The target is an Rrf2 family transcriptional regulator from an unclassified Sulfurospirillum.

Target sequence: MALVSTKGMYGLSALYEIYLSNSLKPIQSRDIAQKANIPQTYLEQILLILKKEKFVKSTRGVHGGYMLNIDANSIKIKDVFLALEKNLNIVETKTGNSVLDKFYDEYTKQLHQLLDLSLSELHHKYKQKRTISYTTFGL

Starting nanobody, numbered sequentially along the chain: EVQLVESGGGLVQPGGSLRLSCVGSGRLSDFSAMGWYRQAPGQEPEFLARIFYSGSKIYADSVKGRFTISRDLAKSTVYLQMDYLKPEDTAVYYCNADRGAYYEEAWGQGTQVTVSS

The predicted pose of the binder on its target:
């Protein structure tokens, strides 16, 4: 069972594609769906959530589409997942054991700290990891 | 359920300042975001400001530079500092709390702000 749901995964993927395209023009939902490999109707539900949560904005017309509503340095991945997931806890409920509940609360806190990076920081951190030259393998 | 109570509204002269408060019945850390809206008679609600769980903030263009959202997690309170008030700012101001896509939003009952000489 994955910790991040399909909705959470697709939501971050859609937001990331909007970030990558967000130089001068909004990106249309069909192009987001194609680039992110998300079913169109599901993407439209996700985009409504992202718009309601103020991460993106939309414009109408033939040149319309989606763009970021917040500077990418201020979009925290934790906030995106909190908008799309039921919660970000390691466990769904308290156990009733104070030792174990403190242990799980600490792990939940550490998860939140790991997600305390911005959309732009995520891009730069992992784009650098992907710049390893594969031609050095000779395969 | 979650209850939100706004306070701090009133009558103020143009150019004046007010600080609105919104007290929640639960912990503010239980919400993905908190925000402020306003509604003048016969108009649709207008978004003003939002503070996310992380502390990130966003403002509507109409109030950017004049309004500041903040919070005190220990008091379960969100604030809206409003400076350089104009007659156009006259409205009922509402606090909003959001827990994401799986939950209904919570709204306060509103507090009246009137900017008039």
């Amino acid at each position: 069972m994955a910790l991040v749901s399909t909705k959470g995964m697709y939501g971050l993927s859609a937001l990331y594609e909007i970030y990558l395209s967000n130089s001068l023009k909004p990106i249309q939902s069909r192009d987001i769906a194609q680039k992110a490999n998300i079913p169109q109707t599901y993407l439209e539900q996700i985009l409504l959530i992202l718009k309601k949560e103020k991460f993106v904005k939309s414009t109408r017309g033939v040149h319309g589409g989606y763009m970021l509503n917040i500077d990418a340095n201020s979009i925290k991945i934790k906030d995106v997942f909190l908008a799309l997931e039921k919660n970000l806890n390691i466990v769904e409920t308290k156990t009733g054991n104070s030792v174990l509940d403190k242990f799980y609360d600490e792990y939940t806190k550490q998860l939140h700290q790991l997600l305390d990076l911005s959309l732009s920081e995520l891009h730069h951190k992992y784009k650098q990891k992907r710049t390893i030259s594969y031609t050095t393998f000779g395969l | 359920e979650v209850q939100l109570v706004e306070s701090g509204g009133g009558l103020v002269q143009p150019g004046g300042s007010l600080r609105l408060s919104c007290v929640g019945s639960g912990r503010l850390s239980d919400f993905s975001a908190m925000g402020w809206y306003r509604q003048a008679p016969g108009q649709e609600p207008e978004f003003l400001a939002r503070i996310f769980y992380s502390g990130s903030k966003i403002y509507a263009d109409s109030v950017k530079g004049r309004f500041t959202i903040s919070r005190d997690l220990a008091k379960s309170t969100v604030y809206l500092q409003m400076d350089y008030l104009k007659p156009e700012d006259t409205a009922v101001y509402y606090c909003n709390a959001d827990r994401g896509a799986y939950y209904e939003e919570a709204w306060g009952q509103g507090t009246q702000v009137t900017v008039s000489s």

Every structure here is computed, and every binding outcome is judged from those modelled interfaces rather than measured.

What happens when the nanobody takes F52W/I58V/Y103I, two mutations in CDR2 and one in CDR3? It is predicted to bind more weakly, so the starting design remains the reference, the best so far and the base for the next mutations. W52 keeps the phenylalanine's contacts with target F55, I70 and D79 and adds K54, while V58 lets go of K54 and retains I70. Position 103 hardly meets the target in either form. The loss cannot be pinned on any one mutation.

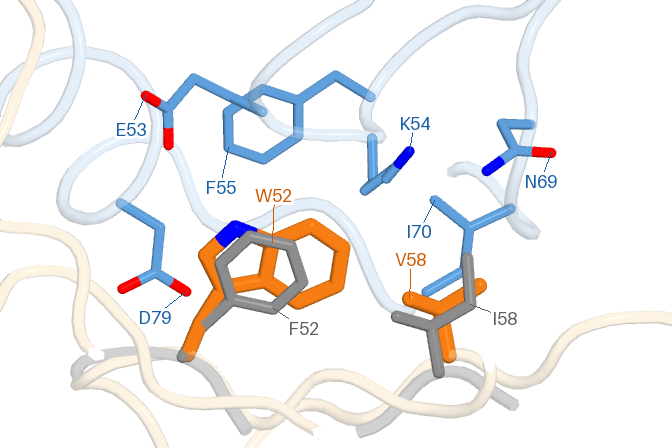
F52W and I58V near target K54, F55, I70 and D79, with old side chains in gray, new ones in orange and target residues in blue. Throughout, dashed lines are the polar contacts of just the one model drawn; the discussion ignores those that don't recur across predictions.

Is there room for arginine in CDR2, as S54R? The predicted loss is large. The serine lies against target K76 and hydrogen bonds to D79 through both backbone and side chain, whereas the mutant cannot be placed reliably on the target. Arginine could pair with an aspartate, but it is probably too long for this spot, and target K76 and K78 may repel it.

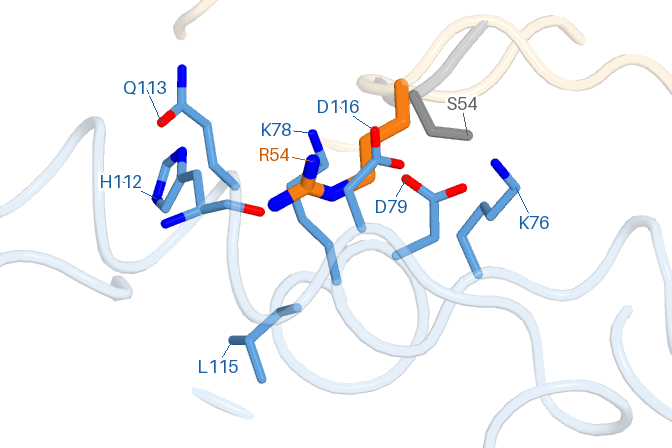
S54R laid onto the reference pose, near target K76, K78 and D79.

How much does one extra methylene matter in the CDR3 mutation D98E? This design is predicted to bind far more weakly. D98 forms a salt bridge with target K52 but also sits close to the negative E53. With glutamate, no dependable binding arrangement emerges. The longer acid may worsen the repulsion, though there are no contacts to confirm this.

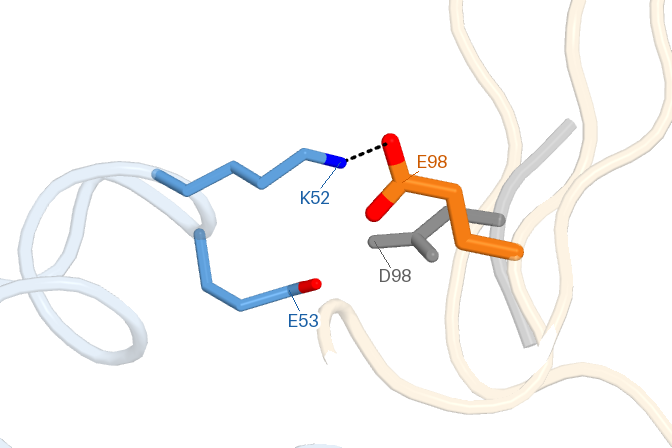
D98E beside target K52 and E53.

What if D98F removes that charge altogether? Predicted binding is about the same, and the reference stands. The ring rests against target K52 and E53, and a few contacts shift elsewhere. Giving up the salt bridge may be balanced by new packing and relief from the like charge. That a ring fits also suggests that size alone was not glutamate's problem.

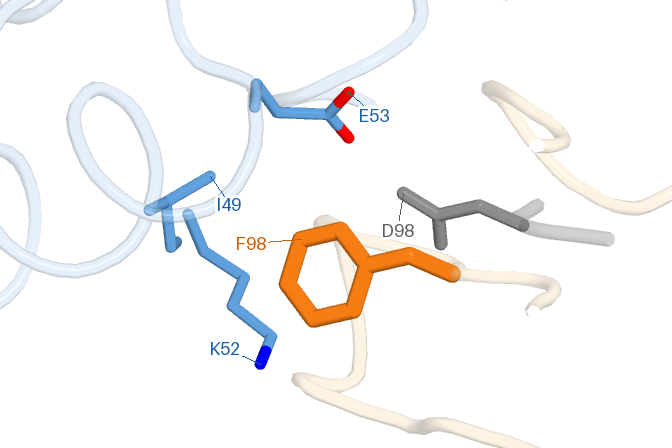
D98F with target I49, K52 and E53.

How does A33S/F52Y/D98L, with one mutation in each CDR, compare? It is predicted to bind more tightly and becomes the reference. Where A33 had no lasting contact, S33 hydrogen bonds to target E53. Y52 preserves the packing on target F55, I70 and D79 and adds a hydrogen bond to the backbone of E53, while L98 lies against K52 and E53.

Binder S32 also gains a hydrogen bond to target E53, although binder R50 loses its salt bridge and hydrogen bond there. Surrounding this glutamate with hydroxyls and removing a neighboring acid plausibly helps, but this design alone cannot apportion the credit.

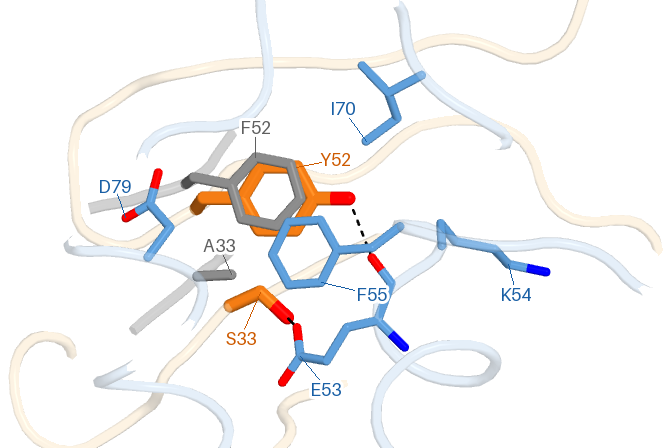
F52Y and A33S with target E53, F55, I70 and D79.

Can valine stand in for the new CDR1 serine, as S33V? The mutation is predicted to destabilize the complex severely. Valine has no hydroxyl to offer target E53, and the model finds no convincing way to seat the binder. A branched, nonpolar group may also crowd the carboxylate.

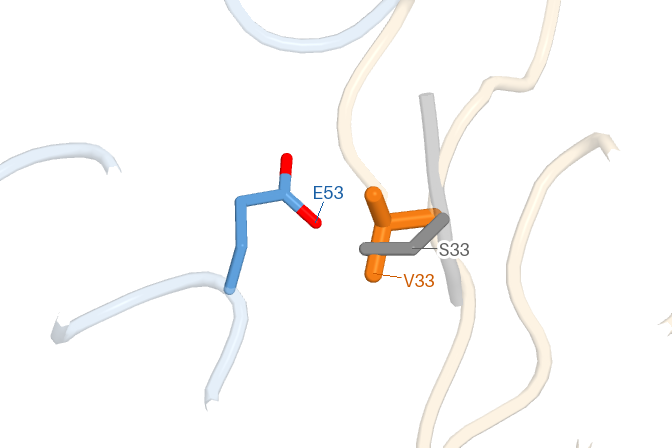
S33V laid onto the reference pose, beside target E53.

What does a different ring in CDR3, Y103H, do? It leaves predicted binding essentially unchanged and is not carried forward. In the current reference Y103 leans on target I49, and histidine does likewise, so either ring seems adequate for this contact.

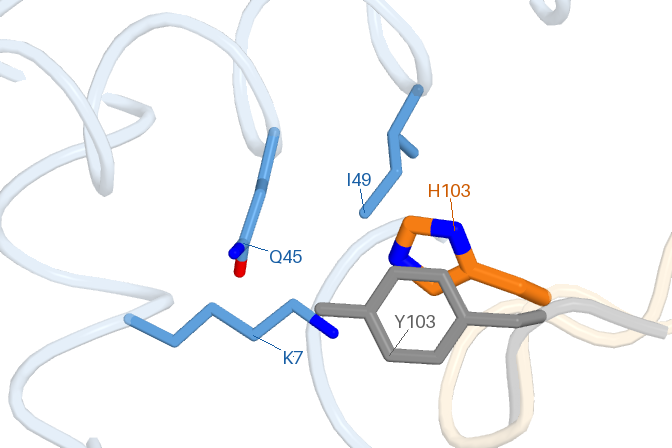
Y103H near target K7, Q45 and I49.

What comes of changing CDR1 and CDR2 together with S32G/Y53D/S54A? The result is a large predicted loss. G32 gives up the serine's hydrogen bond to target E53 and its contact with A83. D53 no longer covers target K78 and L82 as the tyrosine did, and A54 loses the side-chain hydrogen bond to D79. The backbone bonds to D79 survive, and binder G55 and S56 add hydrogen bonds, but these apparently cannot replace what the three side chains supplied.

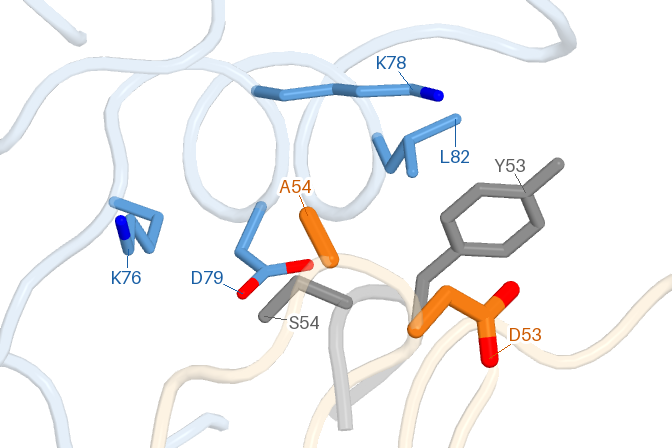
S54A and Y53D with target K76, K78, D79 and L82.

And if I58A trims a CDR2 side chain to a methyl group? This is predicted to stabilize the complex, and A58 joins the reference. Alanine still touches target I70 but no longer reaches K54. Elsewhere, binder S32 gains contact with target L82 and binder S56 bonds to the backbone of target S74, while binder A101 leaves target K86. The smaller residue may let the loops settle more comfortably, though its own contacts do not explain the gain.

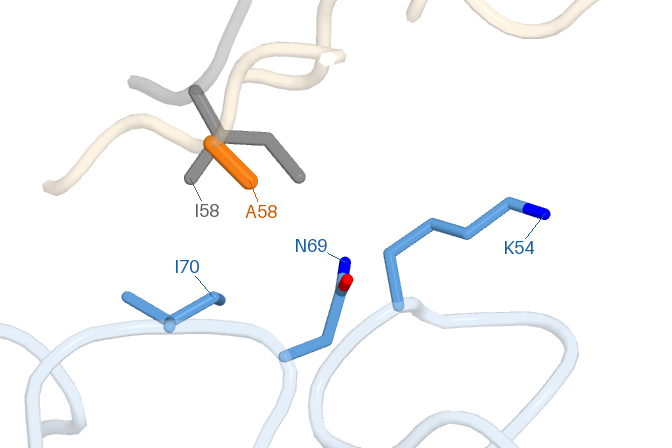
I58A beside target K54, N69 and I70.

How does the binder respond to S32G/A101P/Y102R, in CDR1 and CDR3? It is predicted to bind much more weakly. The binder shifts on the target, and neither G32 nor R102 holds a steady contact, whereas Y102 lay against target K86. P101 keeps contact with target E85 but loses the alanine's backbone hydrogen bonds to K7 and A83. Proline has no amide hydrogen to donate and restricts the loop, which may contribute, but its effect is not isolated.

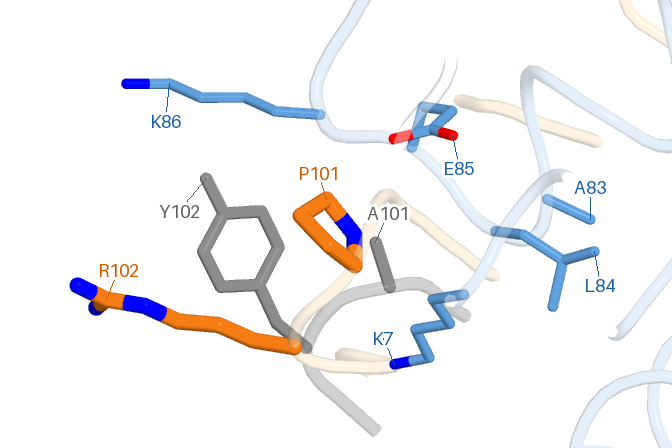
A101P and Y102R with target K7 and A83 through K86.

Suppose S33N/Y103K/E105R puts an amide in CDR1 and two positive charges in CDR3: what follows? A large loss is predicted. N33 still hydrogen bonds to target E53, but K103 leaves Q45 and I49 and only grazes L84, E85 and K86. The salt bridge from binder E105 to target K52 gives way to one from R105 to E53, and the binder moves, with S32 losing its contacts to target E53 and A83. A new charge pair seems to be poor compensation for disturbing the surrounding fit.

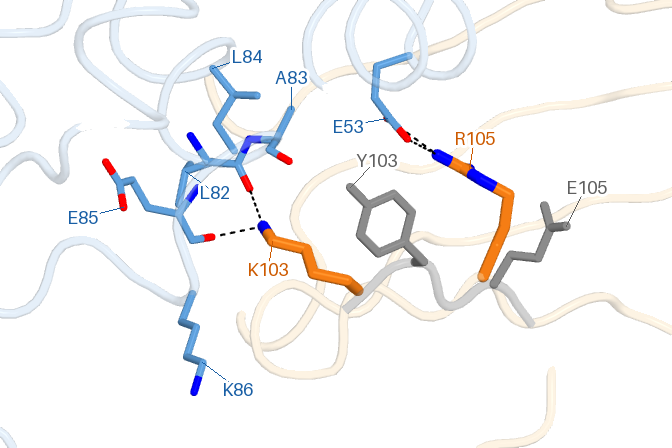
Y103K and E105R near target E53 and L82 through K86, with the old binder laid onto the new pose.

Where does Y52E/S54G/L98F, spanning CDR2 and CDR3, lead? It is predicted to destabilize the complex greatly, and no trustworthy placement is found. E52 replaces the ring that lay on target F55 and I70 with an acid near E53 and D79, and G54 removes a hydroxyl that bonded to D79. These look likelier causes than F98, which an earlier design tolerated, but all three change at once.

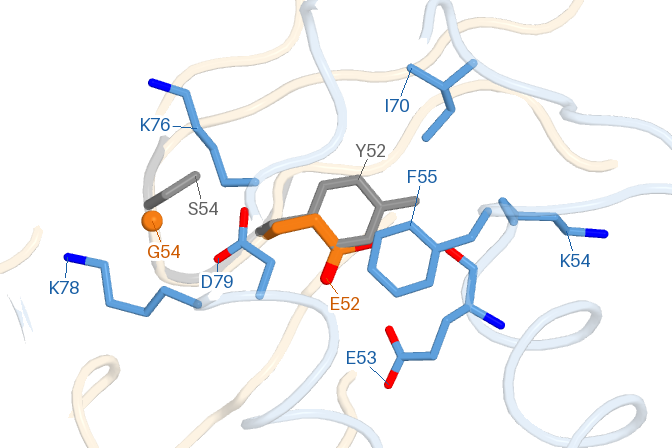
Y52E and S54G laid onto the reference pose, near target E53, F55, I70 and D79.

Does it matter if Y52F alone restores the original CDR2 residue? Yes, the design is predicted to bind more weakly. Phenylalanine still sits against target F55, I70 and D79 but loses both the packing on E53 and the hydrogen bond to its backbone. Since only the hydroxyl differs, this supports a role for it in the earlier gain from three mutations.

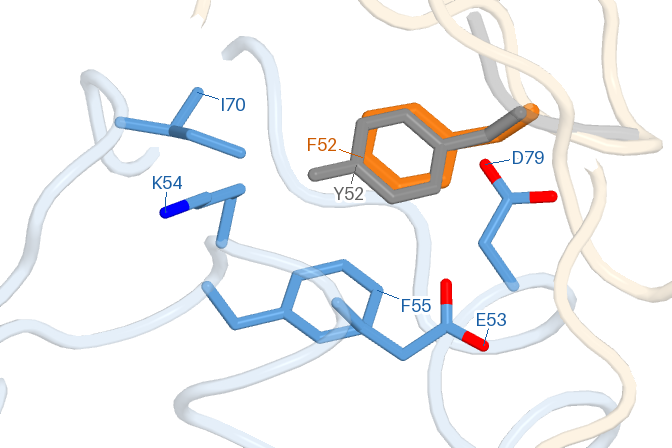
Y52F with target E53, F55, I70 and D79.

What about S54G by itself? It brings a predicted loss. Glycine keeps the backbone hydrogen bond to target D79 but forfeits the side-chain bond and the contact with K76. Binder G55 and S56 pick up hydrogen bonds as Y53 loses one. The serine probably holds this CDR2 turn in a way that a more flexible glycine cannot.

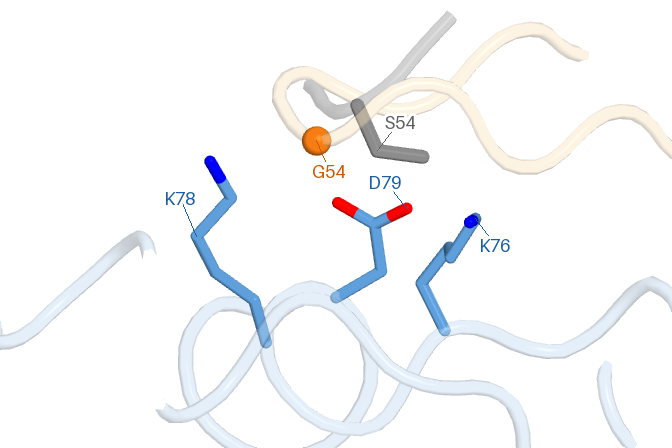
S54G beside target K76, K78 and D79.

How does tryptophan fare two residues along, in S56W? The design is predicted to bind far more weakly. S56 hydrogen bonds to the backbone of target S74, while the mutant has no well-defined position on the target. That bond comes and goes in other designs without such a penalty, so the bulk of the indole is the likelier cause.

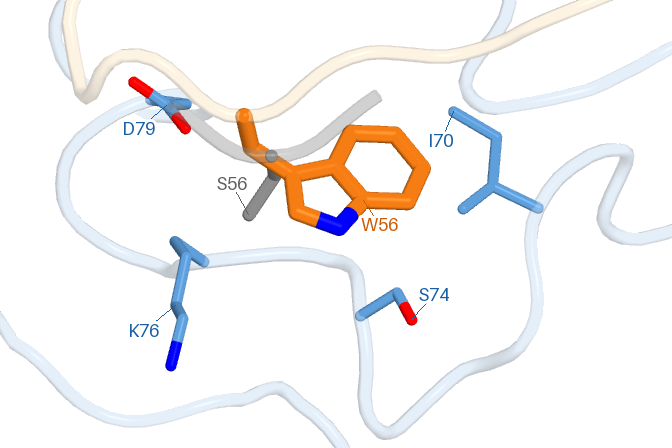
S56W near target I70, S74, K76 and D79.

What is the effect of returning to the starting alanine in CDR1 with S33A? The predicted loss is large. A33 only brushes target E53 where serine made a hydrogen bond, and binder R50 trades its packing on E53 for a bond to the backbone of target K52. Alanine is unlikely to crowd anything, so this result, together with valine's, points to the value of the hydroxyl.

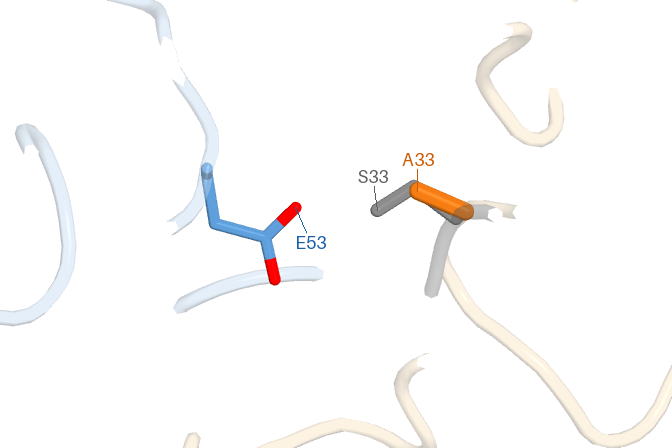
S33A beside target E53.

What if G100L gives a CDR3 glycine a side chain? The design is predicted to bind more tightly and takes over as the reference. Glycine only skimmed the surface, whereas leucine settles against target I49 and K52. Binder A101 gains contact with target K86 but loses its backbone bond to A83, and binder S32 parts from target L82. Covering the isoleucine and the hydrocarbon stem of the lysine probably outweighs these costs.

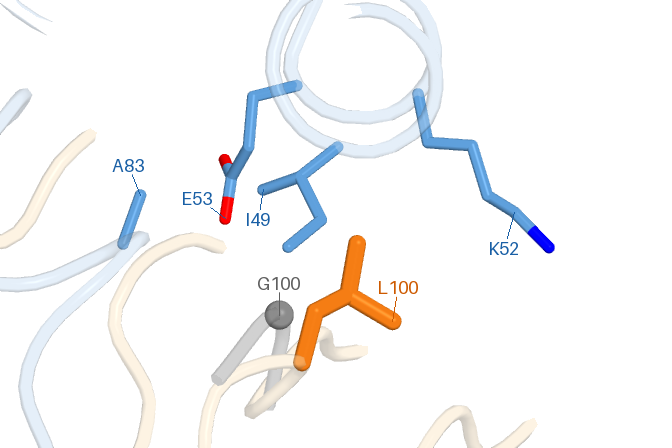
G100L with target I49, K52, E53 and A83.

Can arginine do the CDR2 tyrosine's job, in Y52R? The mutation is predicted to destabilize the complex and is not kept. R52 hydrogen bonds to the backbones of target E53 and K54 and still meets F55 and D79, but both it and binder A58 lose touch with target I70. An extra hydrogen bond appears to be worth less here than a ring over the hydrophobic patch.

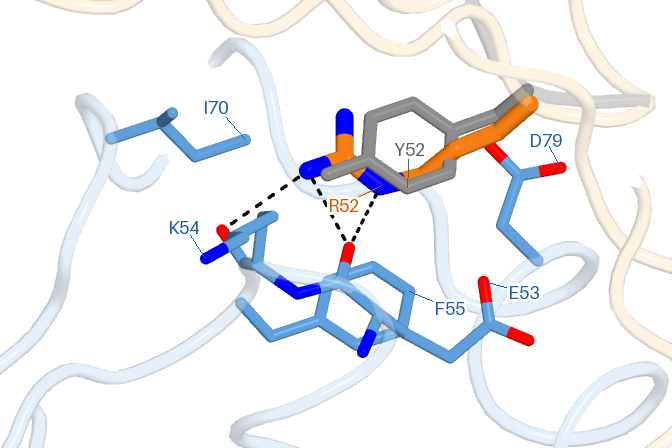
Y52R with target E53, K54, F55, I70 and D79.

The best design overall carries A33S/F52Y/I58A/D98L/G100L. Its interface is modelled with confidence, and it is predicted to bind far more tightly than the starting nanobody.

Final sequence: EVQLVESGGGLVQPGGSLRLSCVGSGRLSDFSSMGWYRQAPGQEPEFLARIYYSGSKAYADSVKGRFTISRDLAKSTVYLQMDYLKPEDTAVYYCNALRLAYYEEAWGQGTQVTVSS

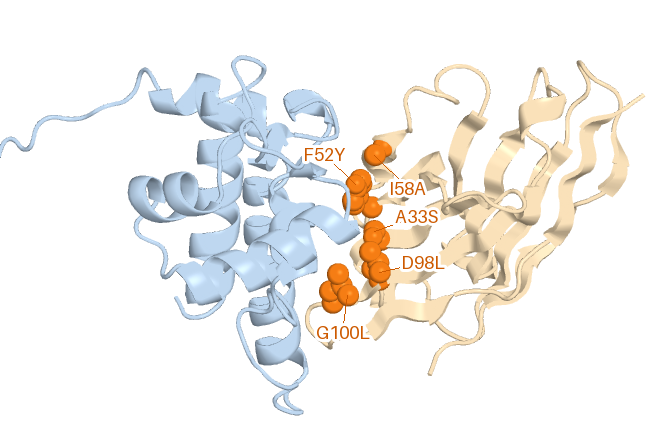
The whole final complex, with the target in pale blue, the binder in pale orange and the side chains that differ from the start as orange spheres.

The predictions favor a binder that meets target E53 and D79 with well-placed hydroxyls. Serines at binder positions 32 and 33 bond to E53, and serine at 54 bonds to D79, with single mutations supporting the choices at 33 and 54. Tyrosine is preferred at 52, where it both reaches the backbone of target E53 and covers F55 and I70.

Around these bonds, the favored design packs Y53 on target K78 and L82, L98 on K52 and E53, and L100 on I49 and K52, while a small alanine at 58 suffices against I70. Its framework residues Y37 and F47 rest on target K54, its A101 and Y102 meet target K86, and its E105 pairs with target K52, though these are not tested individually.

The predictions argue against bulky residues at binder positions 54 and 56, nonpolar ones at 33, glutamate at 98 and charged replacements for the ring at 52. They also disfavor combinations that strip away existing contacts or shift the binder, even when new hydrogen bonds or salt bridges form in exchange.